Student: A helical serine on the target, hydrogen-bonded through both its backbone and its side chain to an arginine of the binder, stands out in this site. The target is a DUF3791 domain-containing protein from Bacteroidales, and the binder is a nanobody.

Target: MNGNPLINETLLQMKYARVISLLAQRLGISDENAMAVFYNSKTYCNLNDLRNGLQNMSDAFLVDEIIQESSAPDARHRE

Starting nanobody: EVQLVESGGRLVRTGGSLRLSCAASGDTRPILRMGWFRQAPGKEREVVANILIVTGSTWHADFVKGRFTISRDNAKNTVYLQMNSLKPEDTAVYYCAALTVDNVRKGYTHWGQGTQVTVSS

Computed backbone of the complex, before any changes:
Amino acid sequence: MNGNPLINETLLQMKYARVISLLAQRLGISDENAMAVFYNSKTYCNLNDLRNGLQNMSDAFLVDEIIQESSAPDARHRE
Amino acid sequence: EVQLVESGGRLVRTGGSLRLSCAASGDTRPILRMGWFRQAPGKEREVVANILIVTGSTWHADFVKGRFTISRDNAKNTVYLQMNSLKPEDTAVYYCAALTVDNVRKGYTHWGQGTQVTVSS
Repeated sequence: MNGNPLINETLLQMKYARVISLLAQRLGISDENAMAVFYNSKTYCNLNDLRNGLQNMSDAFLVDEIIQESSAPDARHRE
Repeated sequence: EVQLVESGGRLVRTGGSLRLSCAASGDTRPILRMGWFRQAPGKEREVVANILIVTGSTWHADFVKGRFTISRDNAKNTVYLQMNSLKPEDTAVYYCAALTVDNVRKGYTHWGQGTQVTVSS
């Protein structure tokens, strides 16, 4: 376990809750559906791999990434 | 299960207009976005436009901006593609597709059978 796992998990859960809430607002969908969108996104997979450092990005940045992913994920400048 | 049925594809002349329809039936509640894709003979399928079902927010590919407009009629569970200023290179089979909340990473997982659009010079 890395460092203090209870603090790390709490901070991550607080981060995820804020991102999910903002995502629900931006997409106009329920919190339940926003959780489904979040946890089933490529953005979440990258975020959950803490080596990427995405947990240090703003909540708004992460929401924008998820929205872009769902709109035209393979049509943009990434693979 | 969601079922999608496209209609409206036909032969039109260069410069003409056409509206495609896609009716969604079955369990439509998990649909996050609906979109239009196209595939010309010998080419890869490409995204044309999509719409966020709840808010009506749209996205259009650069090659169709100003010419094609996606829209939705929520009461009919139907999305439309209004195509104006049609060119021969718009000739393709047009597909309707749905992206569901539980498949964002996988992309569009539900597809219609397609409708042929042919633009003559």

How do they fit together?

Tutor: That serine is target S70, and its partner is binder R33 in CDR1, numbering sequentially along each chain rather than by an antibody scheme. CDR2 covers target L27, G28 and I29 and reaches S71, while CDR3 runs along the target from N33 to C45. All structures and binding changes here come from computational prediction, not measurement.

Student: What does R33S+R105Q do to the starting design?

Tutor: It is expected to reduce affinity sharply. Binder R33 bonds to target S70, while R105 in CDR3 lies along target N40, S41, K42 and C45. With both long, positive side chains replaced, the nanobody has no reliable placement. Either loss could be responsible.

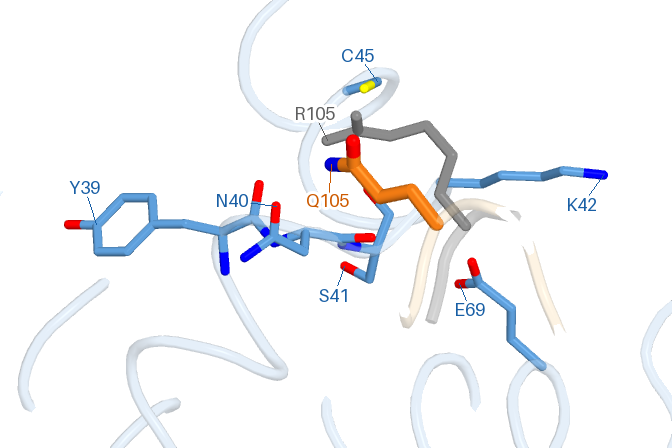
R105Q overlaid on the earlier pose near target N40, K42 and C45, with the old side chain gray, the new one orange and target residues blue. Each close-up shows one of several predicted models, with close polar atoms joined by dashes; the discussion ignores those that don't recur across predictions.

Student: What about T55I in CDR2?

Tutor: This variant is a much poorer predicted binder than the start. Binder T55 only grazes target R26, L27 and G28. Isoleucine removes its hydroxyl and adds nonpolar bulk, and the docking becomes uncertain. Such light contacts don't explain so large a drop.

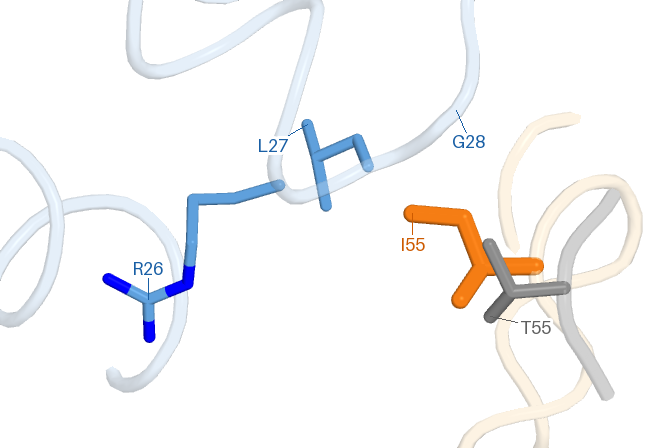
T55I superimposed on the earlier pose beside target R26, L27 and G28.

Student: How does R33T+V101G fare?

Tutor: Predicted affinity falls steeply, and no dependable pose emerges. Binder V101 in CDR3 rests against target N33, A36 and V37, with a backbone hydrogen bond to V37. Glycine removes that side chain and may loosen the loop, while threonine probably cannot span the gap to target S70.

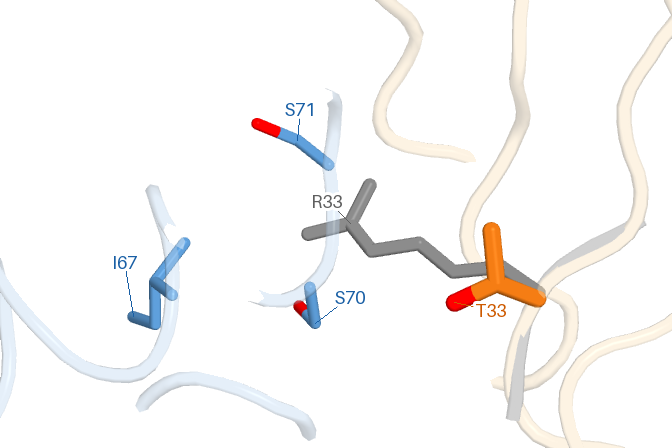
R33T laid onto the earlier pose, with target I67, S70 and S71.

Student: And R33T+Y108K?

Tutor: That is also a far poorer predicted binder. Binder Y108 in CDR3 brushes target S70, the serine that R33 holds, so both replacements disturb the same patch. The new lysine evidently does not make up for the lost arginine, and its own contacts are uncertain.

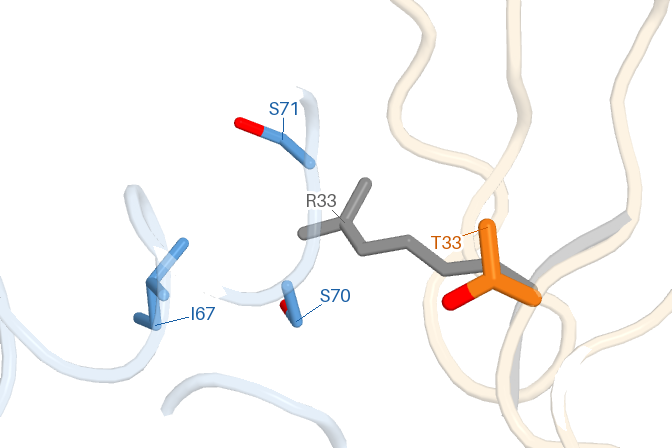
R33T near target I67, S70 and S71, overlaid on the earlier pose.

Student: What happens with L32I+Y108R?

Tutor: A large loss of affinity is expected. Binder L32 in CDR1 lightly meets target L27, I29, V37 and S70, a mostly nonpolar group. Isoleucine branches closer to the backbone, and arginine puts a charge where the aromatic Y108 sits. Either might spoil the fit, but the pose is too doubtful to tell.

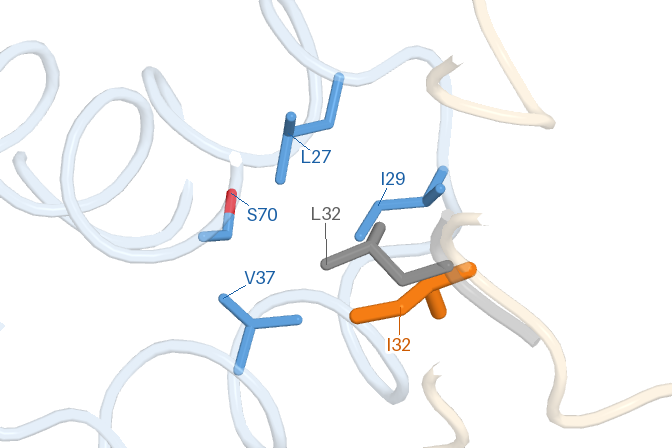
L32I placed on the earlier pose among target L27, I29, V37 and S70.

Student: How about R33K+Y108N?

Tutor: It is a much poorer predicted binder, without a settled pose. Lysine keeps the charge of binder R33 but lacks the flat guanidinium group that can donate hydrogen bonds in several directions. That may matter at target S70, although the ring of binder Y108 disappears too.

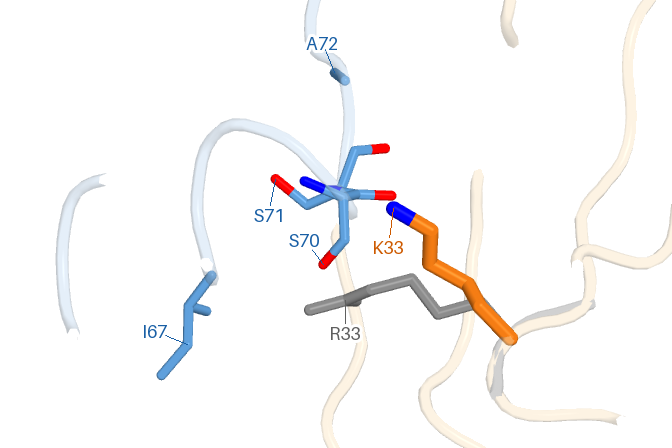
R33K overlaid on the earlier pose beside target I67, S70, S71 and A72.

Student: What does N103F do in CDR3?

Tutor: It is expected to reduce affinity, though less severely than the variants so far. Binder N103 makes only glancing contact with target N40. Phenylalanine substitutes a large ring for a small polar amide, and the placement becomes unreliable. The contacts offer no clear cause.

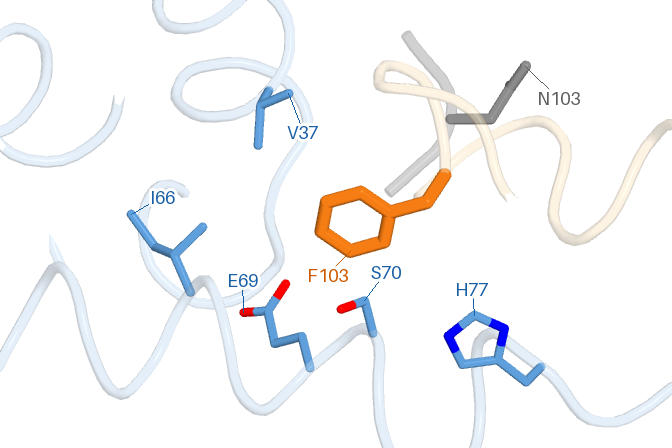
N103F with target V37, I66, E69, S70 and H77.

Student: Where does L32P+R105G stand?

Tutor: Far below the start in predicted affinity, with no trustworthy docking. Binder R105 shares a backbone hydrogen bond with target N40. Glycine could keep that bond but has no side chain to lay along the target. Proline at binder position 32 removes a backbone donor and may distort CDR1 near target L27.

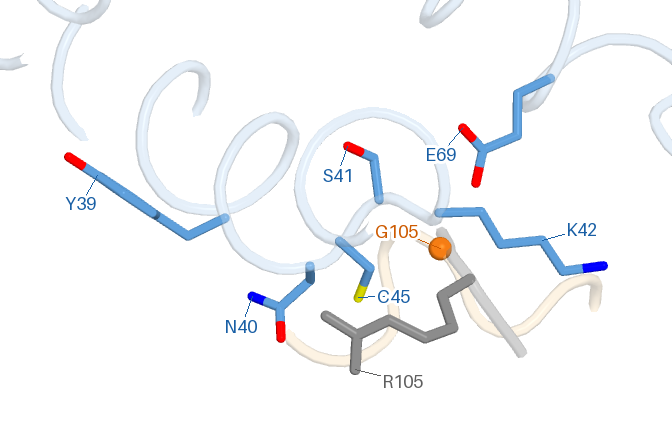
R105G superimposed on the earlier pose near target N40, S41, K42 and C45.

Student: And D102G?

Tutor: This replacement is expected to reduce affinity greatly. Binder D102 in CDR3 scarcely reaches target N40, so little direct contact is at stake, yet the complex becomes poorly defined. One possibility is that glycine makes the loop too flexible beside binder V101.

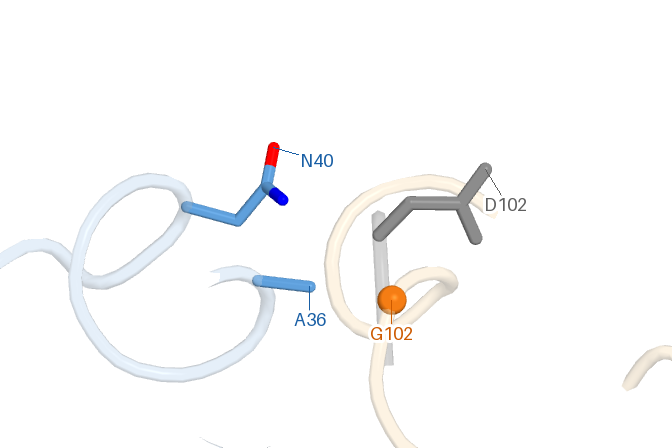
D102G beside target A36 and N40.

Student: What comes of R33Y+L52I?

Tutor: A far poorer predicted binder, whose contacts can't be trusted. Tyrosine is large but is unlikely to reproduce arginine's bonding to target S70. In CDR2, binder L52 leans on target L27, and isoleucine offers a different nonpolar shape. Their effects can't be separated.

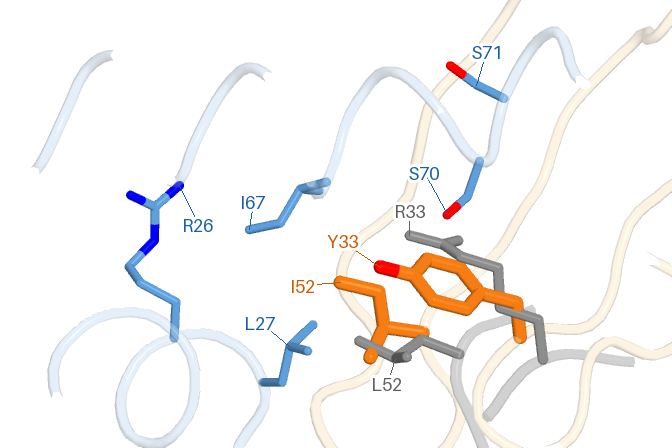
R33Y+L52I with target R26, L27, I67, S70 and S71.

Student: How does N50E+V101I compare?

Tutor: Expected affinity is much lower, and the pose is unresolved. Binder N50 in CDR2 hydrogen-bonds to the backbone of target S71, and glutamate is longer and charged. Isoleucine might also crowd target N33, A36 and V37 where valine fits. The starting design remains the current lead.

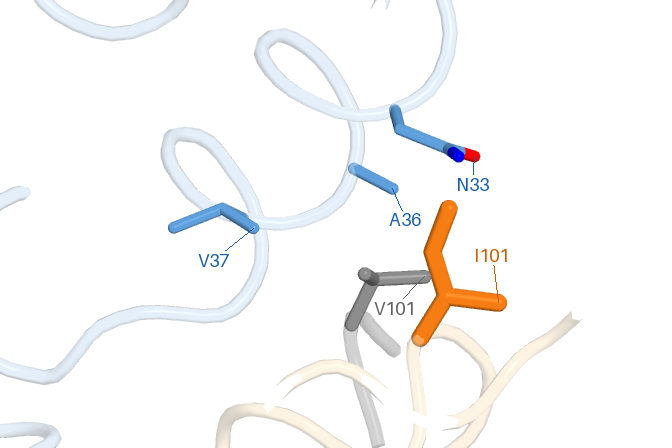
V101I laid onto the earlier pose against target N33, A36 and V37.

Student: What about R29D+P30I in CDR1?

Tutor: This pair is expected to enhance affinity, and it becomes the current lead. Neither original residue contacts the target steadily. Now binder D29 makes a backbone hydrogen bond with target N33, while I30 still has no steady partner. Elsewhere, binder L32 and T55 settle against target L27 and binder R33 gains a bond to the backbone of target I67, though binder V104 loses its contact with target E69. Removing proline or reversing the charge may let the loop reseat.

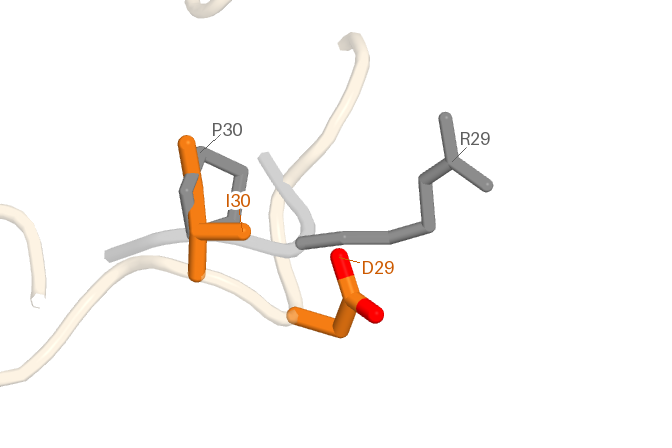
R29D+P30I, with no target residue near enough to be drawn.

Student: On that background, what does R33L+Y108E do?

Tutor: It gives a much poorer predicted binder than the current lead, with no convincing placement. Leucine's side chain cannot replace the hydrogen bonds from binder R33 to target I67 and S70. Glutamate also trades a ring for a negative charge near that serine, which may contribute.

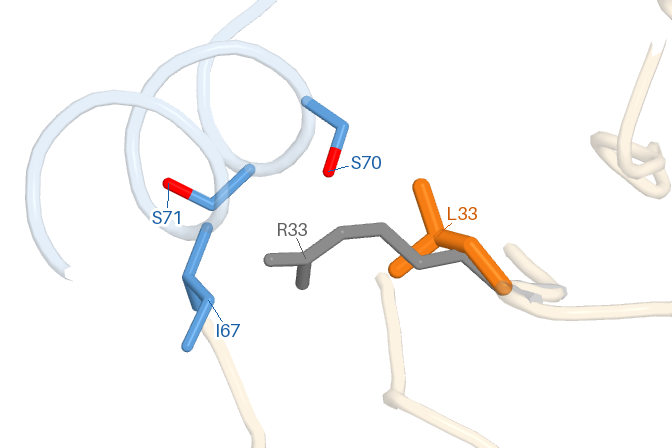
R33L overlaid on the earlier pose near target I67, S70 and S71.

Student: And W59T+D102H?

Tutor: Predicted affinity is about unchanged, so the pair is not kept. At binder position 59 in CDR2, tryptophan and threonine both merely skim target S71. Binder H102 grazes target A36 as well as N40. Binder L32 and T55 lose their packing against target L27, and V101 its backbone bond to target V37, without an evident net cost.

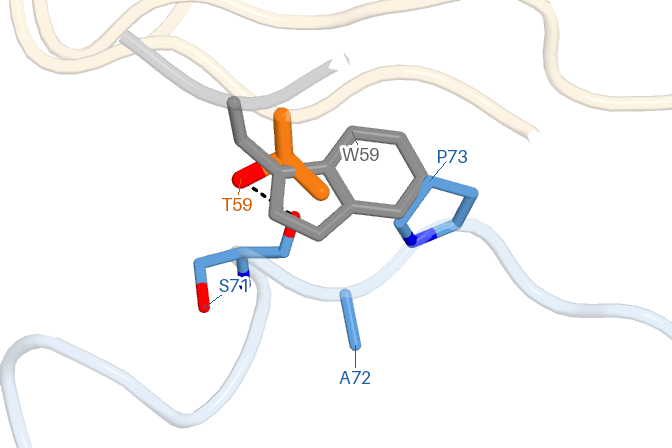
W59T beside target S71, A72 and P73.

Student: What is the effect of L32W+K106Q?

Tutor: It is expected to reduce affinity heavily. Binder L32 now sits against target L27, and tryptophan may be too bulky there. K106 in CDR3 has only marginal contact with target R76, which makes position 32 the likelier cause, but the uncertain pose can't confirm it.

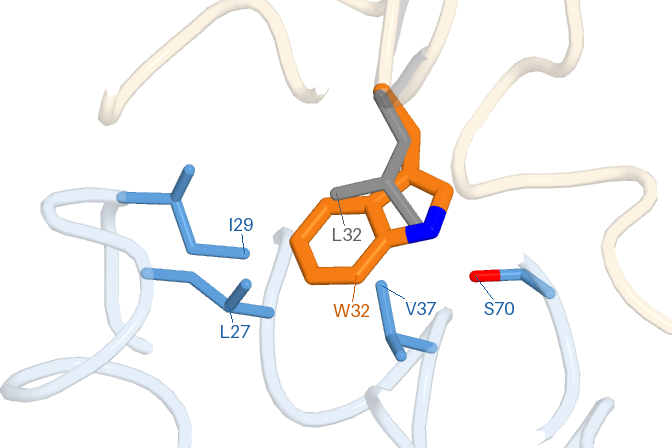
L32W placed on the earlier pose among target L27, I29, V37 and S70.

Student: What does N50E do alone?

Tutor: It makes a far poorer predicted binder, with doubtful docking. Asparagine can donate a hydrogen bond to the backbone of target S71, whereas charged glutamate cannot and may be costly to bury. This replacement could account for the N50E+V101I result, so V101I remains unjudged.

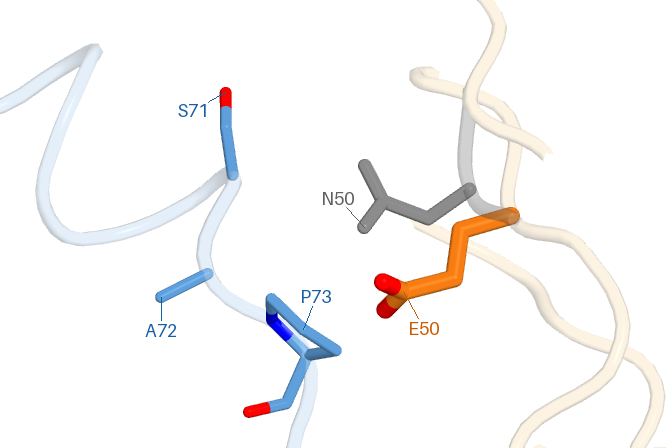
N50E with target S71, A72 and P73.

Student: How does D102Y+T109D in CDR3 fare?

Tutor: It is a better predicted binder and takes over as the current lead. Where binder D102 only brushes target N40, Y102 rests on target A36, whose methyl group suits an aromatic face. Binder position 109 has no steady contact before or after. Binder D29 gains further hydrogen bonding to target N33, while V101 loses its backbone bond to target V37. The ring is a plausible contributor, but no variant isolates it.

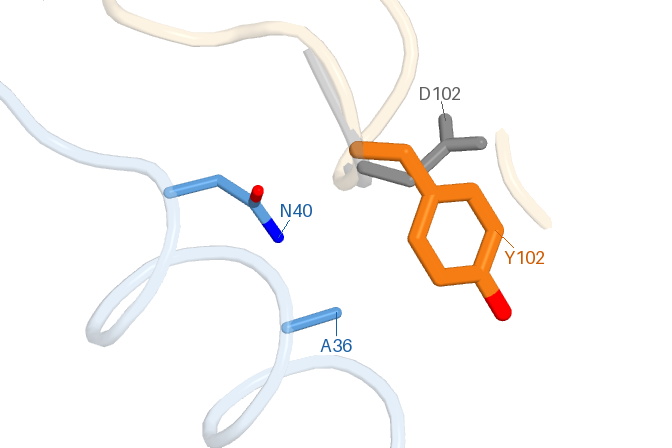
D102Y beside target A36 and N40.

Student: What about D29S?

Tutor: Expected affinity stays about level, and the current lead keeps D29. Serine preserves the backbone hydrogen bond with target N33 but drops aspartate's additional bond to it. That suggests neither the extra bond nor the negative charge adds much.

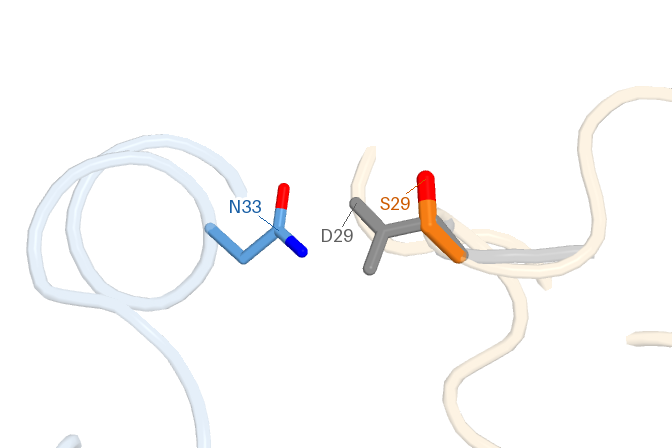
D29S next to target N33.

Student: And T55I on the current lead?

Tutor: Here it is expected to enhance affinity, and it is kept. Binder T55 already lies against target L27, and I55 holds that contact with a larger, wholly nonpolar side chain. The same replacement is strongly unfavorable in the starting design, where T55 only grazes the target. The intervening replacements may seat CDR2 so that isoleucine fits.

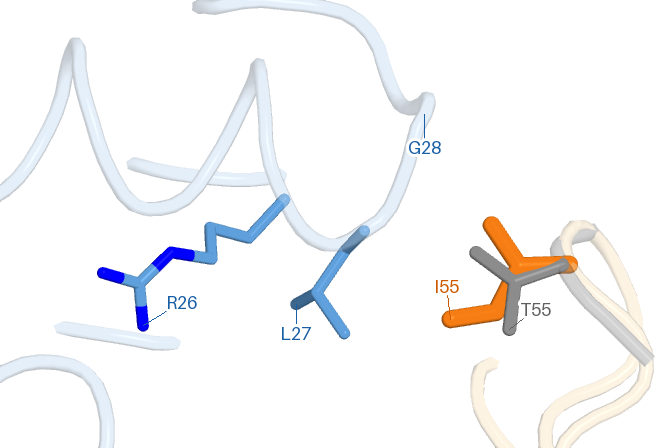
T55I beside target R26, L27 and G28.

Student: Which design ranks highest overall?

Tutor: The one carrying R29D+P30I+T55I+D102Y+T109D, a far better predicted binder than the start, with a confidently modelled interface.

Its sequence: EVQLVESGGRLVRTGGSLRLSCAASGDTDIILRMGWFRQAPGKEREVVANILIVIGSTWHADFVKGRFTISRDNAKNTVYLQMNSLKPEDTAVYYCAALTVYNVRKGYDHWGQGTQVTVSS

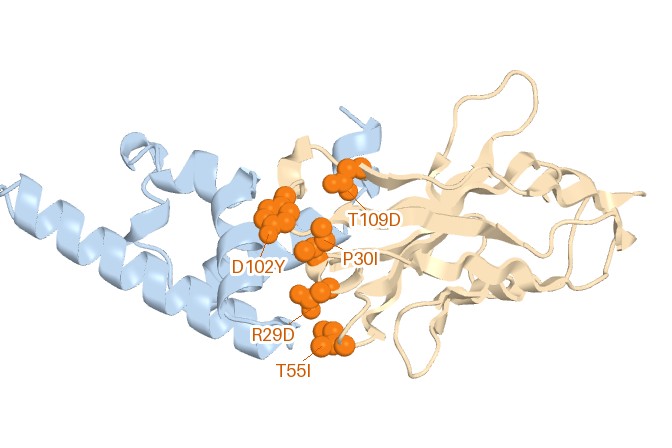
The final complex, with the target pale blue, the binder pale orange and side chains that differ from the start as orange spheres.

Student: So what does this target want from a binder?

Tutor: The predictions favor arginine at binder position 33, hydrogen-bonding to target I67 and S70. Every variant replacing it does far worse, although each carries another replacement. They also favor nonpolar cover, with binder L52, V54 and I55 over target L27 to I29, and binder L32, V101 and V104 around target V37. Binder Y102 supplies a ring against target A36, and Y108 another against target P73. Binder R105 provides a long side chain that follows target N40, S41, K42 and C45 and bonds to the backbone of Y39 and N40.

The clearest things to avoid in the binder are glutamate at 50, glycine at 102 and, less strongly, phenylalanine at 103. Paired variants also argue for leaving L32, R105 and Y108 alone, whereas position 29 accepts aspartate or serine. Isoleucine at 55 is favored only on the background where that position already rests on target L27, so judge each replacement in the design that will carry it.